The starting design was an antibody Fv that sat against a BadM/Rrf2 family transcriptional regulator from Pseudomonadota, touching it with both variable domains. All structures and effects described here came from computation, not from experiment.

The target sequence: MQLSRFTDYTLRVLFYVATNDKRLVTLSEIAKCYDISVEHLRKVVHALSKAGHLATFRGKNGGIKLAKHPSEINIGEVIAEAEGRQPLINCGQQMCRLTGFCTLQSVLGEAQTAFMRVLDQYTLADMLESTDMRESLINDQAL

The starting design: VH: QVQLVQSGAEVKKPGASVKVSCKAFGYNFLYYPIHWVRQAPGQGLEWVGWINPGNGKTNYAQKFQGRVTMTRDTSISTAYMELSRLRSDDTAVYYCARRGETSSAFAIWGQGTMVTVSS VL: DIQMTQSPSSVSASVGDRVTIACRASESDSAFLNWYQQRPGKAPQLLIYAASELASGVPSRFSGSGSGTDFTLTINSLQPEDFATYYCQQSYDDSRTFGGGTKLEIK

Predicted structure:
């Protein structure tokens, strides 16, 4: 089971922006850091801005920064927003042969709830406590 | 629909402790830290600290470090603030607050709990 | 800790007047500069976040501006319900510091 590419990029953008918190960062430098197309990152940044996690600034000296303190960005919330809030299995589109007693749908629902419950315990700030990760993402040359 | 409802007023003597509750309604309690802010009579707003309901992590203003304890009960979507070794200058209204969906600004406030510390 | 200096501490004005309230931060980030209104006996209410963004339901006569270390709240054409105390706040660092407040009184 894997998170979507969009969710992976969403998390990578948040980590990079939060690590480089002394300045505005550009789409180009994020794209270069992760070897990801600017087009894909533009969609990710748009979604994060709409959710209120990033602020964007246009113009020659523009860029991207956090719109919330990292301790107020819940990881479970970010992943739920990026993945959508769909069940792992959709019996509404298919006749379940065990209609009324669908054990598989119930068990997968419990697993999904447990997965999200773990993620709901962490914030972006908690993820940034890793010194090695911060050092790999810091880009002071634009200062 | 989204709201924070606090426990009632308290009267305490110096040296005692007080525990104020803040019950959350209408949203995912785990997504939003609960902040506590106090206001002494005729005075400004003073940030006390926050608790992350998901894991119980806290952050306290230095002034309150060692006297304040923040906890939560996720089964009833309730946060608590306990202040110990009360002094007369702890007399204040204590608010809980939550950020808005799109900013770190405090968009949702509880109604406040008056705590009076007197001999 | 970020220090927040708010001025004036009080101001008298009439209905229909234009009022400005200043806030200076020792360190600043406009994305995290917020303004609150507090009516007597009530909890504070968010007016403006990110220096200039109106909170939901806030009348357009309120506006915020500023950059660097200096920020202002402007109220155009005061209404009777605008007589209250106003606070700036930073939410960038963990201290969540508030300004000292500005009481807006009817003249």
């Amino acid at each position: 089971m894997q998170l979507s590419r969009f969710t992976d990029y969403t998390l990578r953008v948040l980590f990079y922006v939060a690590t480089n918190d002394k300045r505005l960062v550009t789409l180009s430098e994020i794209a270069k850091c992760y070897d990801i197309s600017v087009e894909h990152l533009r969609k990710v940044v748009h979604a994060l801005s709409k959710a209120g996690h990033l602020a964007t600034f246009r113009g020659k000296n523009g860029g991207i920064k956090l719109a919330k303190h990292p301790s107020e960005i819940n990881i479970g919330e970010v992943i739920a927003e990026a993945e959508g809030r769909q069940p792992l299995i959709n019996c509404g589109q298919q006749m379940c042969r065990l209609t009324g007693f669908c054990t598989l749908q119930s068990v997968l629902g419990e697993a999904q709830t447990a997965f999200m419950r773990v993620l709901d315990q962490y914030t972006l700030a908690d993820m940034l406590e890793s010194t090695d990760m911060r050092e790999s993402l810091i880009n002071d040359q634009a200062l | 629909q989204v709201q924070l409802v606090q426990s009632g007023a308290e009267v305490k003597k110096p040296g005692a402790s007080v525990k104020v509750s803040c019950k959350a309604f209408g949203y995912n309690f785990l997504y939003y830290p609960i902040h506590w802010v106090r206001q002494a009579p005729g005075q400004g707003l003073e940030w006390v600290g926050w608790i992350n309901p998901g894991n119980g992590k806290t952050n306290y203003a230095q002034k309150f470090q060692g006297r304040v304890t923040m906890t939560r009960d996720t089964s009833i979507s309730t946060a608590y603030m306990e202040l110990s070794r009360l002094r007369s200058d702890d007399t204040a209204v204590y608010y809980c607050a939550r950020r808005g969906e799109t900013s770190s600004a405090f968009a949702i406030w509880g109604q406040g709990t008056m705590v009076t510390v007197s001999s | 800790d970020i220090q927040m200096t708010q001025s004036p501490s009080s101001v008298s004005a009439s209905v229909g007047d234009r009022v400005t309230i200043a806030c200076r931060a020792s360190e600043s980030d406009s994305a995290f500069l917020n303004w609150y209104q507090q009516r007597p006996g009530k909890a504070p209410q968010l007016l403006i976040y990110a220096a200039s963004e109106l909170a939901s339901g806030v009348p357009s006569r309120f506006s915020g501006s500023g950059s660097g270390t200096d920020f202002t709240l402007t109220i155009n054409s005061l209404q009777p319900e605008d007589f209250a105390t106003y606070y700036c706040q930073q939410s960038y660092d963990d201290s969540r510091t508030f300004g000292g407040g500005t009481k807006l009184e009817i003249k």

Numbering runs sequentially along each chain and follows no antibody scheme. Binder residues are marked VH or VL, and unmarked residues belong to the target.

At the centre of the interface, the target's E72 was held by VH H35, VH S104 and VL R96, while VH R99 formed a salt bridge with E77. To one side, VH L30 and VH Y31 lay by N74, and VH K57 paired with D126 and E129. To the other, VL F32 rested on A67 and K68, and VL D29 paired with K65.

The first trial made the mutation VL A31V in CDR-L1, where the alanine only grazed K65 and A67. Following this change, the complex was predicted to be more stable. The valine settled against A67, its two extra methyl groups probably closing a small nonpolar gap that alanine could not span. This variant became the running best.

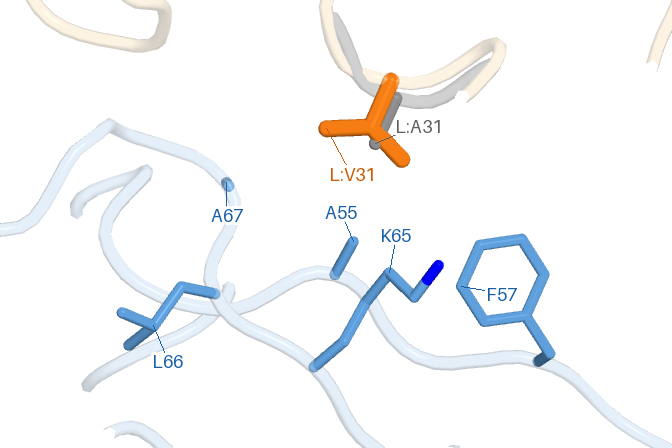
VL A31V, with the old side chain in gray, the new one in orange, and target residues A55, F57, K65, L66 and A67 in blue. Here and below, any dashes link polar atoms that lie close in one sampled model; the description keeps to bonds found in a majority of the models.

VL Y92T replaced a CDR-L3 tyrosine that had only a glancing contact with H69. In comparison to the running best, this binder showed a loss of predicted affinity. Threonine touched H69 just as lightly, but VL D29 lost its salt bridge with K65 and VL V31 came away from A67, although VL F32 gained contact with K65. The tyrosine may have served mainly to position the neighbouring CDR-L1, and it was retained.

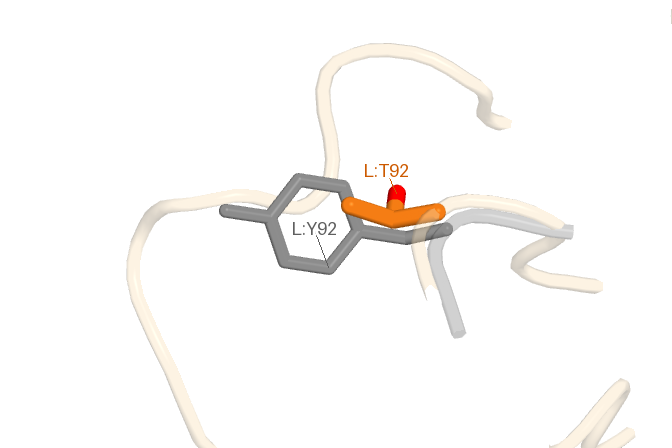
VL Y92T, with no target residue near enough to be drawn.

In CDR-H3, VH T102I changed a threonine that lay against G52. The mutation was likely a wash. Isoleucine lay against the same glycine and found no further partner, suggesting that a larger, more hydrophobic group had little to gain there. The running best was unchanged.

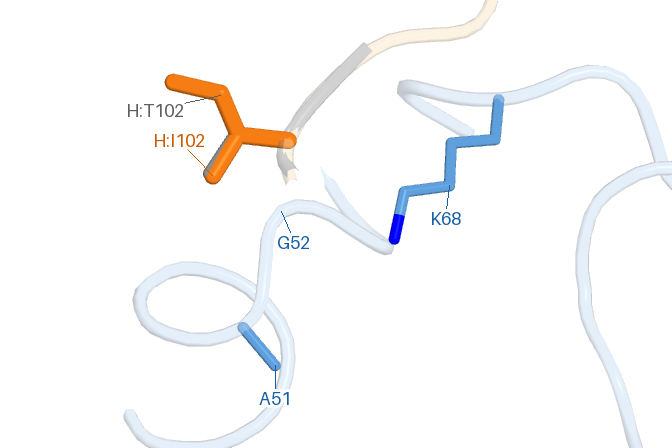
VH T102I beside target residues A51, G52 and K68.

One residue along, VH S103G removed a side chain that skimmed A67 and K68. The variant was expected to be just as able to bind the target. Glycine made only faint contact with those residues and G52. Elsewhere, hydrogen bonds appeared from VH N52 to the Q121 backbone and from VH N55 to D126, while VH E101 came close to the like charge of E77. The serine hydroxyl seemed dispensable, but the mutation was not carried forward.

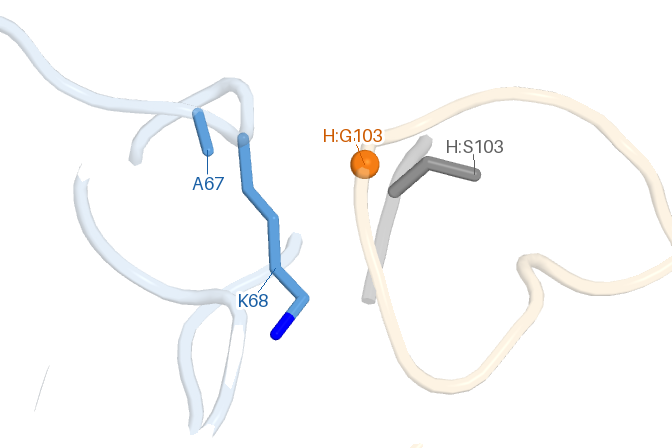
VH S103G beside target residues A67 and K68.

VL Y92W returned to the tyrosine at the edge of H69, this time with a larger ring system. Following the mutation, the modelled complex was less stable. Tryptophan reached L66, and VH N55 gained a hydrogen bond to D126, so the contacts did not explain the loss. With both a smaller and a larger residue faring worse, the position may have needed the particular shape of tyrosine, which stayed in place.

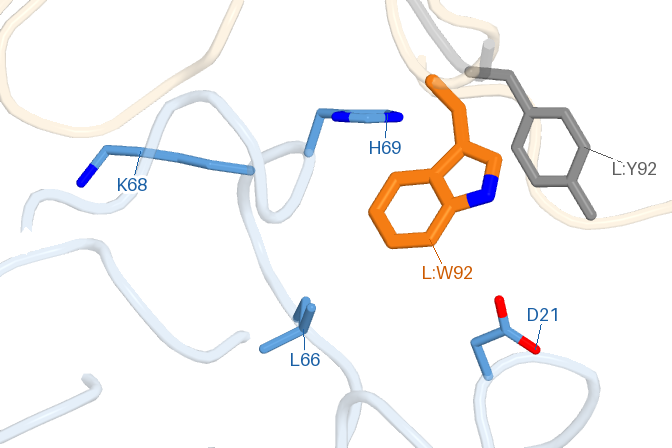
VL Y92W with target residues D21, L66, K68 and H69.

VL D29Q put a neutral amide in place of the CDR-L1 aspartate that leaned on K65 and formed a salt bridge with it. Compared with the running best, the binder carrying it showed a loss of computed affinity. Glutamine found no lasting partner on the target, and VL V31 lost its hold on A67. The charge pair had probably both attracted the target and kept this loop seated, so the aspartate was kept.

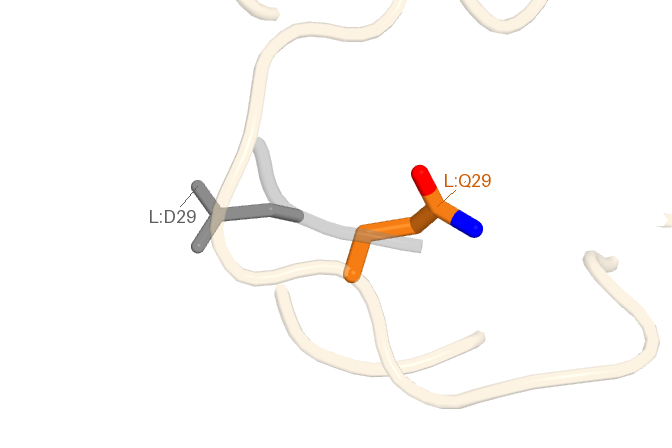
VL D29Q, with the old binder laid onto the new pose and no target residue near enough to be drawn.

In CDR-H1, VH Y32K replaced a tyrosine that scarcely reached E77. By prediction, it was an improvement. The lysine formed a salt bridge with E77, and a flexible, positive side chain plausibly suited this acidic spot better than a neutral ring. VH E101 also drew near E77 and VH N55 bonded to D126, but both shifts had accompanied VH S103G without benefit. VH Y32K joined VL A31V in the running best.

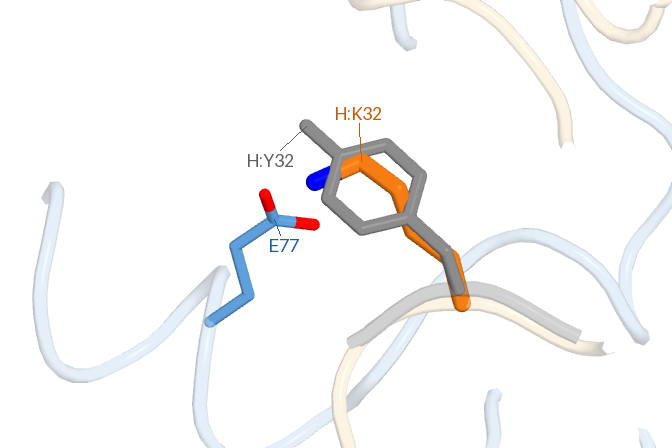
VH Y32K beside target residue E77.

VL D94S altered a CDR-L3 aspartate that, in this running best, rested on H69 and hydrogen-bonded to S71. The change was predicted to leave the binder just as able to bind. Serine stayed against H69 and made a backbone hydrogen bond to it, while VL R96 lost its contacts with H69 and S71. The gains and losses may have cancelled, and the mutation was set aside.

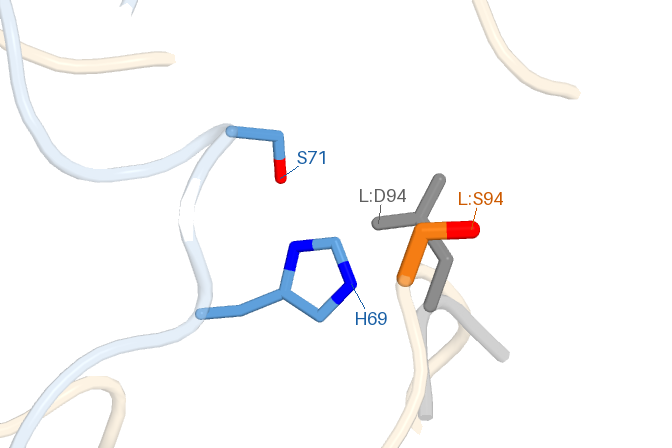
VL D94S with target residues H69 and S71.

VH S103D introduced a carboxylate at the CDR-H3 serine that lightly touched A67 and K68. The resulting complex was computed to be less stable. Aspartate only brushed K68, forming no salt bridge, and VH E101 lost its backbone hydrogen bond to that lysine. Since glycine had been tolerated, the likely trouble was added bulk or charge disturbing the loop. The serine remained.

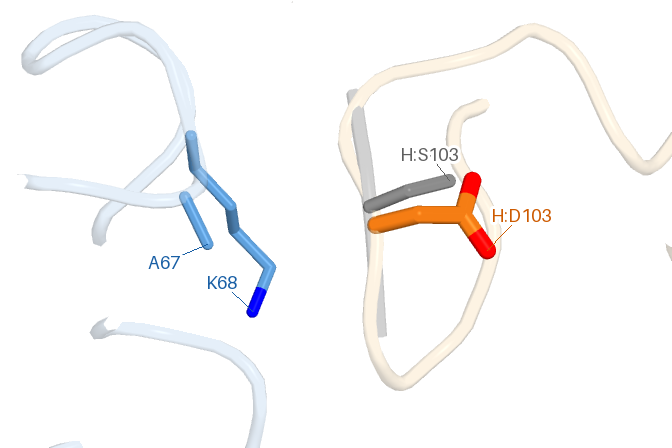
VH S103D beside target residues A67 and K68.

VL D94T placed a branched, neutral side chain where the aspartate met H69 and S71. Against the running best, this binder showed no change in predicted affinity. Threonine kept only a marginal contact with H69 and made no bond to S71, which implied that the aspartate's contacts contributed little. The mutation was not adopted.

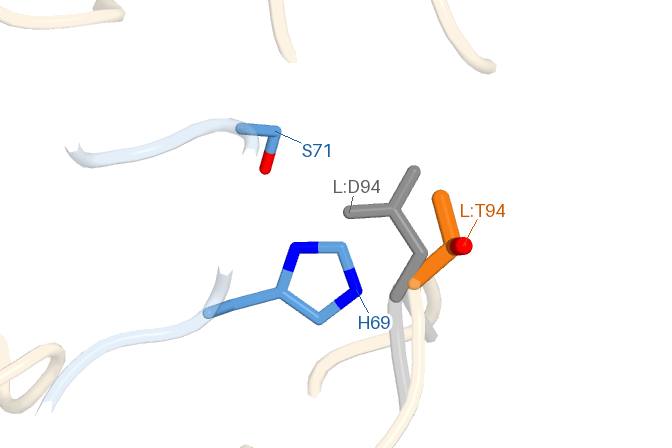
VL D94T with target residues H69 and S71.

VH Y31W enlarged the CDR-H1 aromatic residue that lay across N74, E77 and D120. The mutation was likely an improvement. Tryptophan kept those contacts, extended over G76, A80 and R85, and hydrogen-bonded to D120. The indole appeared well matched to this patch: its broad face could cover the surface left open by glycine and alanine, and its ring NH could donate to a carboxylate. VH Y31W was added to the running best.

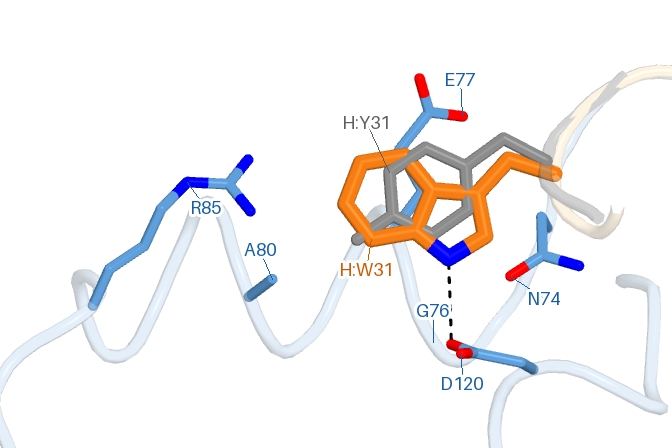
VH Y31W among target residues N74, G76, E77, A80, R85 and D120.

VL D94S was then tried on this new background, in which the aspartate hydrogen-bonded to H69. The variant was expected to bind about as well as the running best. Serine rested against H69, and VH N52 gained a hydrogen bond to the S71 backbone, while VH N55 and VH S104 lost theirs to the backbones of Q121 and H69, respectively. The position again seemed indifferent among small polar residues, and the aspartate stayed.

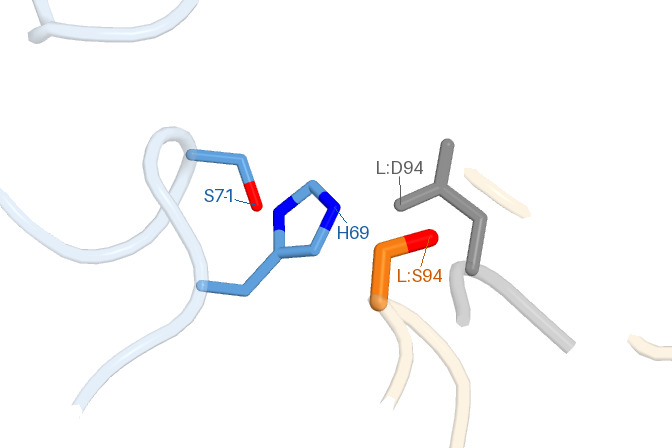
VL D94S beside target residues H69 and S71.

VH T102I was also repeated, with the threonine now only brushing A51, G52 and K68. Following the mutation, the modelled complex was about equally stable. Isoleucine made closer contact with G52, but the extra surface was probably too small or too exposed to matter. The threonine was retained.

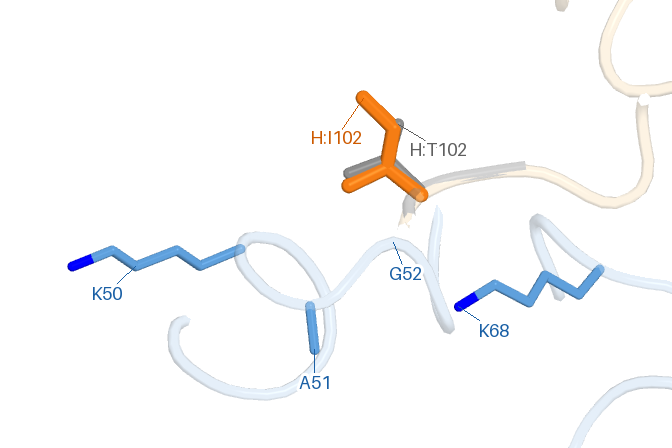
VH T102I with target residues K50, A51, G52 and K68.

VL S91D put a negative charge at a CDR-L3 serine in faint contact with H69. In comparison to the running best, the binder showed a loss of predicted affinity. Aspartate made no consistent contact with the target. Although VL F32 gained contact with A55, hydrogen bonds were lost between VH N55 and Q121, VH E101 and K68, and VH S104 and H69. A larger, charged group near the junction of the two domains may have displaced the VH loops, and the mutation was dropped.

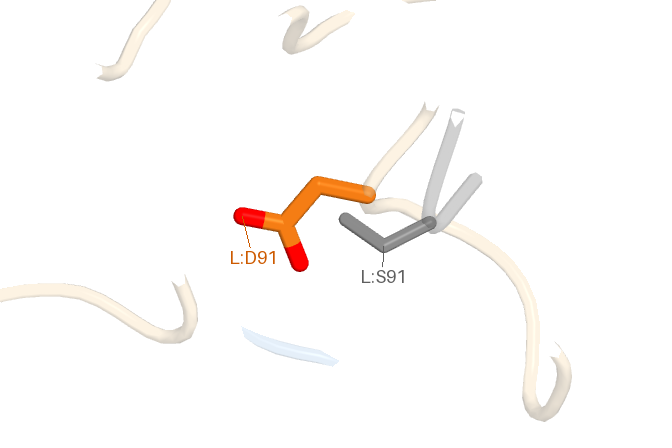
VL S91D, with no target residue near enough to be drawn.

The best design overall carried VL A31V, VH Y32K and VH Y31W. It was predicted to bind far better than the starting design, and its interface was modelled with confidence.

The final design: VH: QVQLVQSGAEVKKPGASVKVSCKAFGYNFLWKPIHWVRQAPGQGLEWVGWINPGNGKTNYAQKFQGRVTMTRDTSISTAYMELSRLRSDDTAVYYCARRGETSSAFAIWGQGTMVTVSS VL: DIQMTQSPSSVSASVGDRVTIACRASESDSVFLNWYQQRPGKAPQLLIYAASELASGVPSRFSGSGSGTDFTLTINSLQPEDFATYYCQQSYDDSRTFGGGTKLEIK

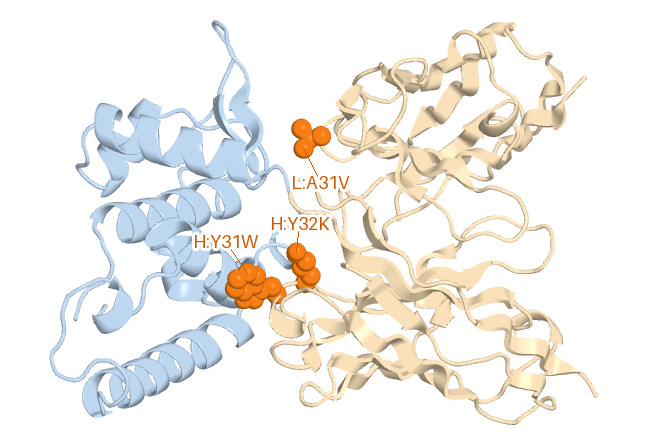
The whole final complex, with the target in pale blue, the binder in pale orange, and the side chains of VL A31V, VH Y31W and VH Y32K as orange spheres.

The predictions favoured a binder that met this target's acidic residues with positive charges and hydrogen-bond donors. VH H35, VH R99 and VL R96 surrounded E72, and VH K57 paired with D126 and E129, though none of these was tested by mutation. Lysine was preferred to tyrosine at VH 32, near E77, although its salt bridge was not among the final model's main contacts. The predictions also favoured a broad aromatic donor at VH 31, to cover the patch around G76 and A80 and bond to D120, a compact hydrophobic residue at VL 31 against A67, and an acid at VL 29 opposite K65.

The changes to avoid, by the same predictions, were neutralising VL D29, replacing VL Y92 with threonine or tryptophan, and putting aspartate in place of VH S103 or VL S91. That tyrosine and those serines hardly touched the target and probably mattered through the loops around them. VH 102 accepted threonine or isoleucine, VH 103 serine or glycine, and VL 94 aspartate, serine or threonine, with no clear predicted preference.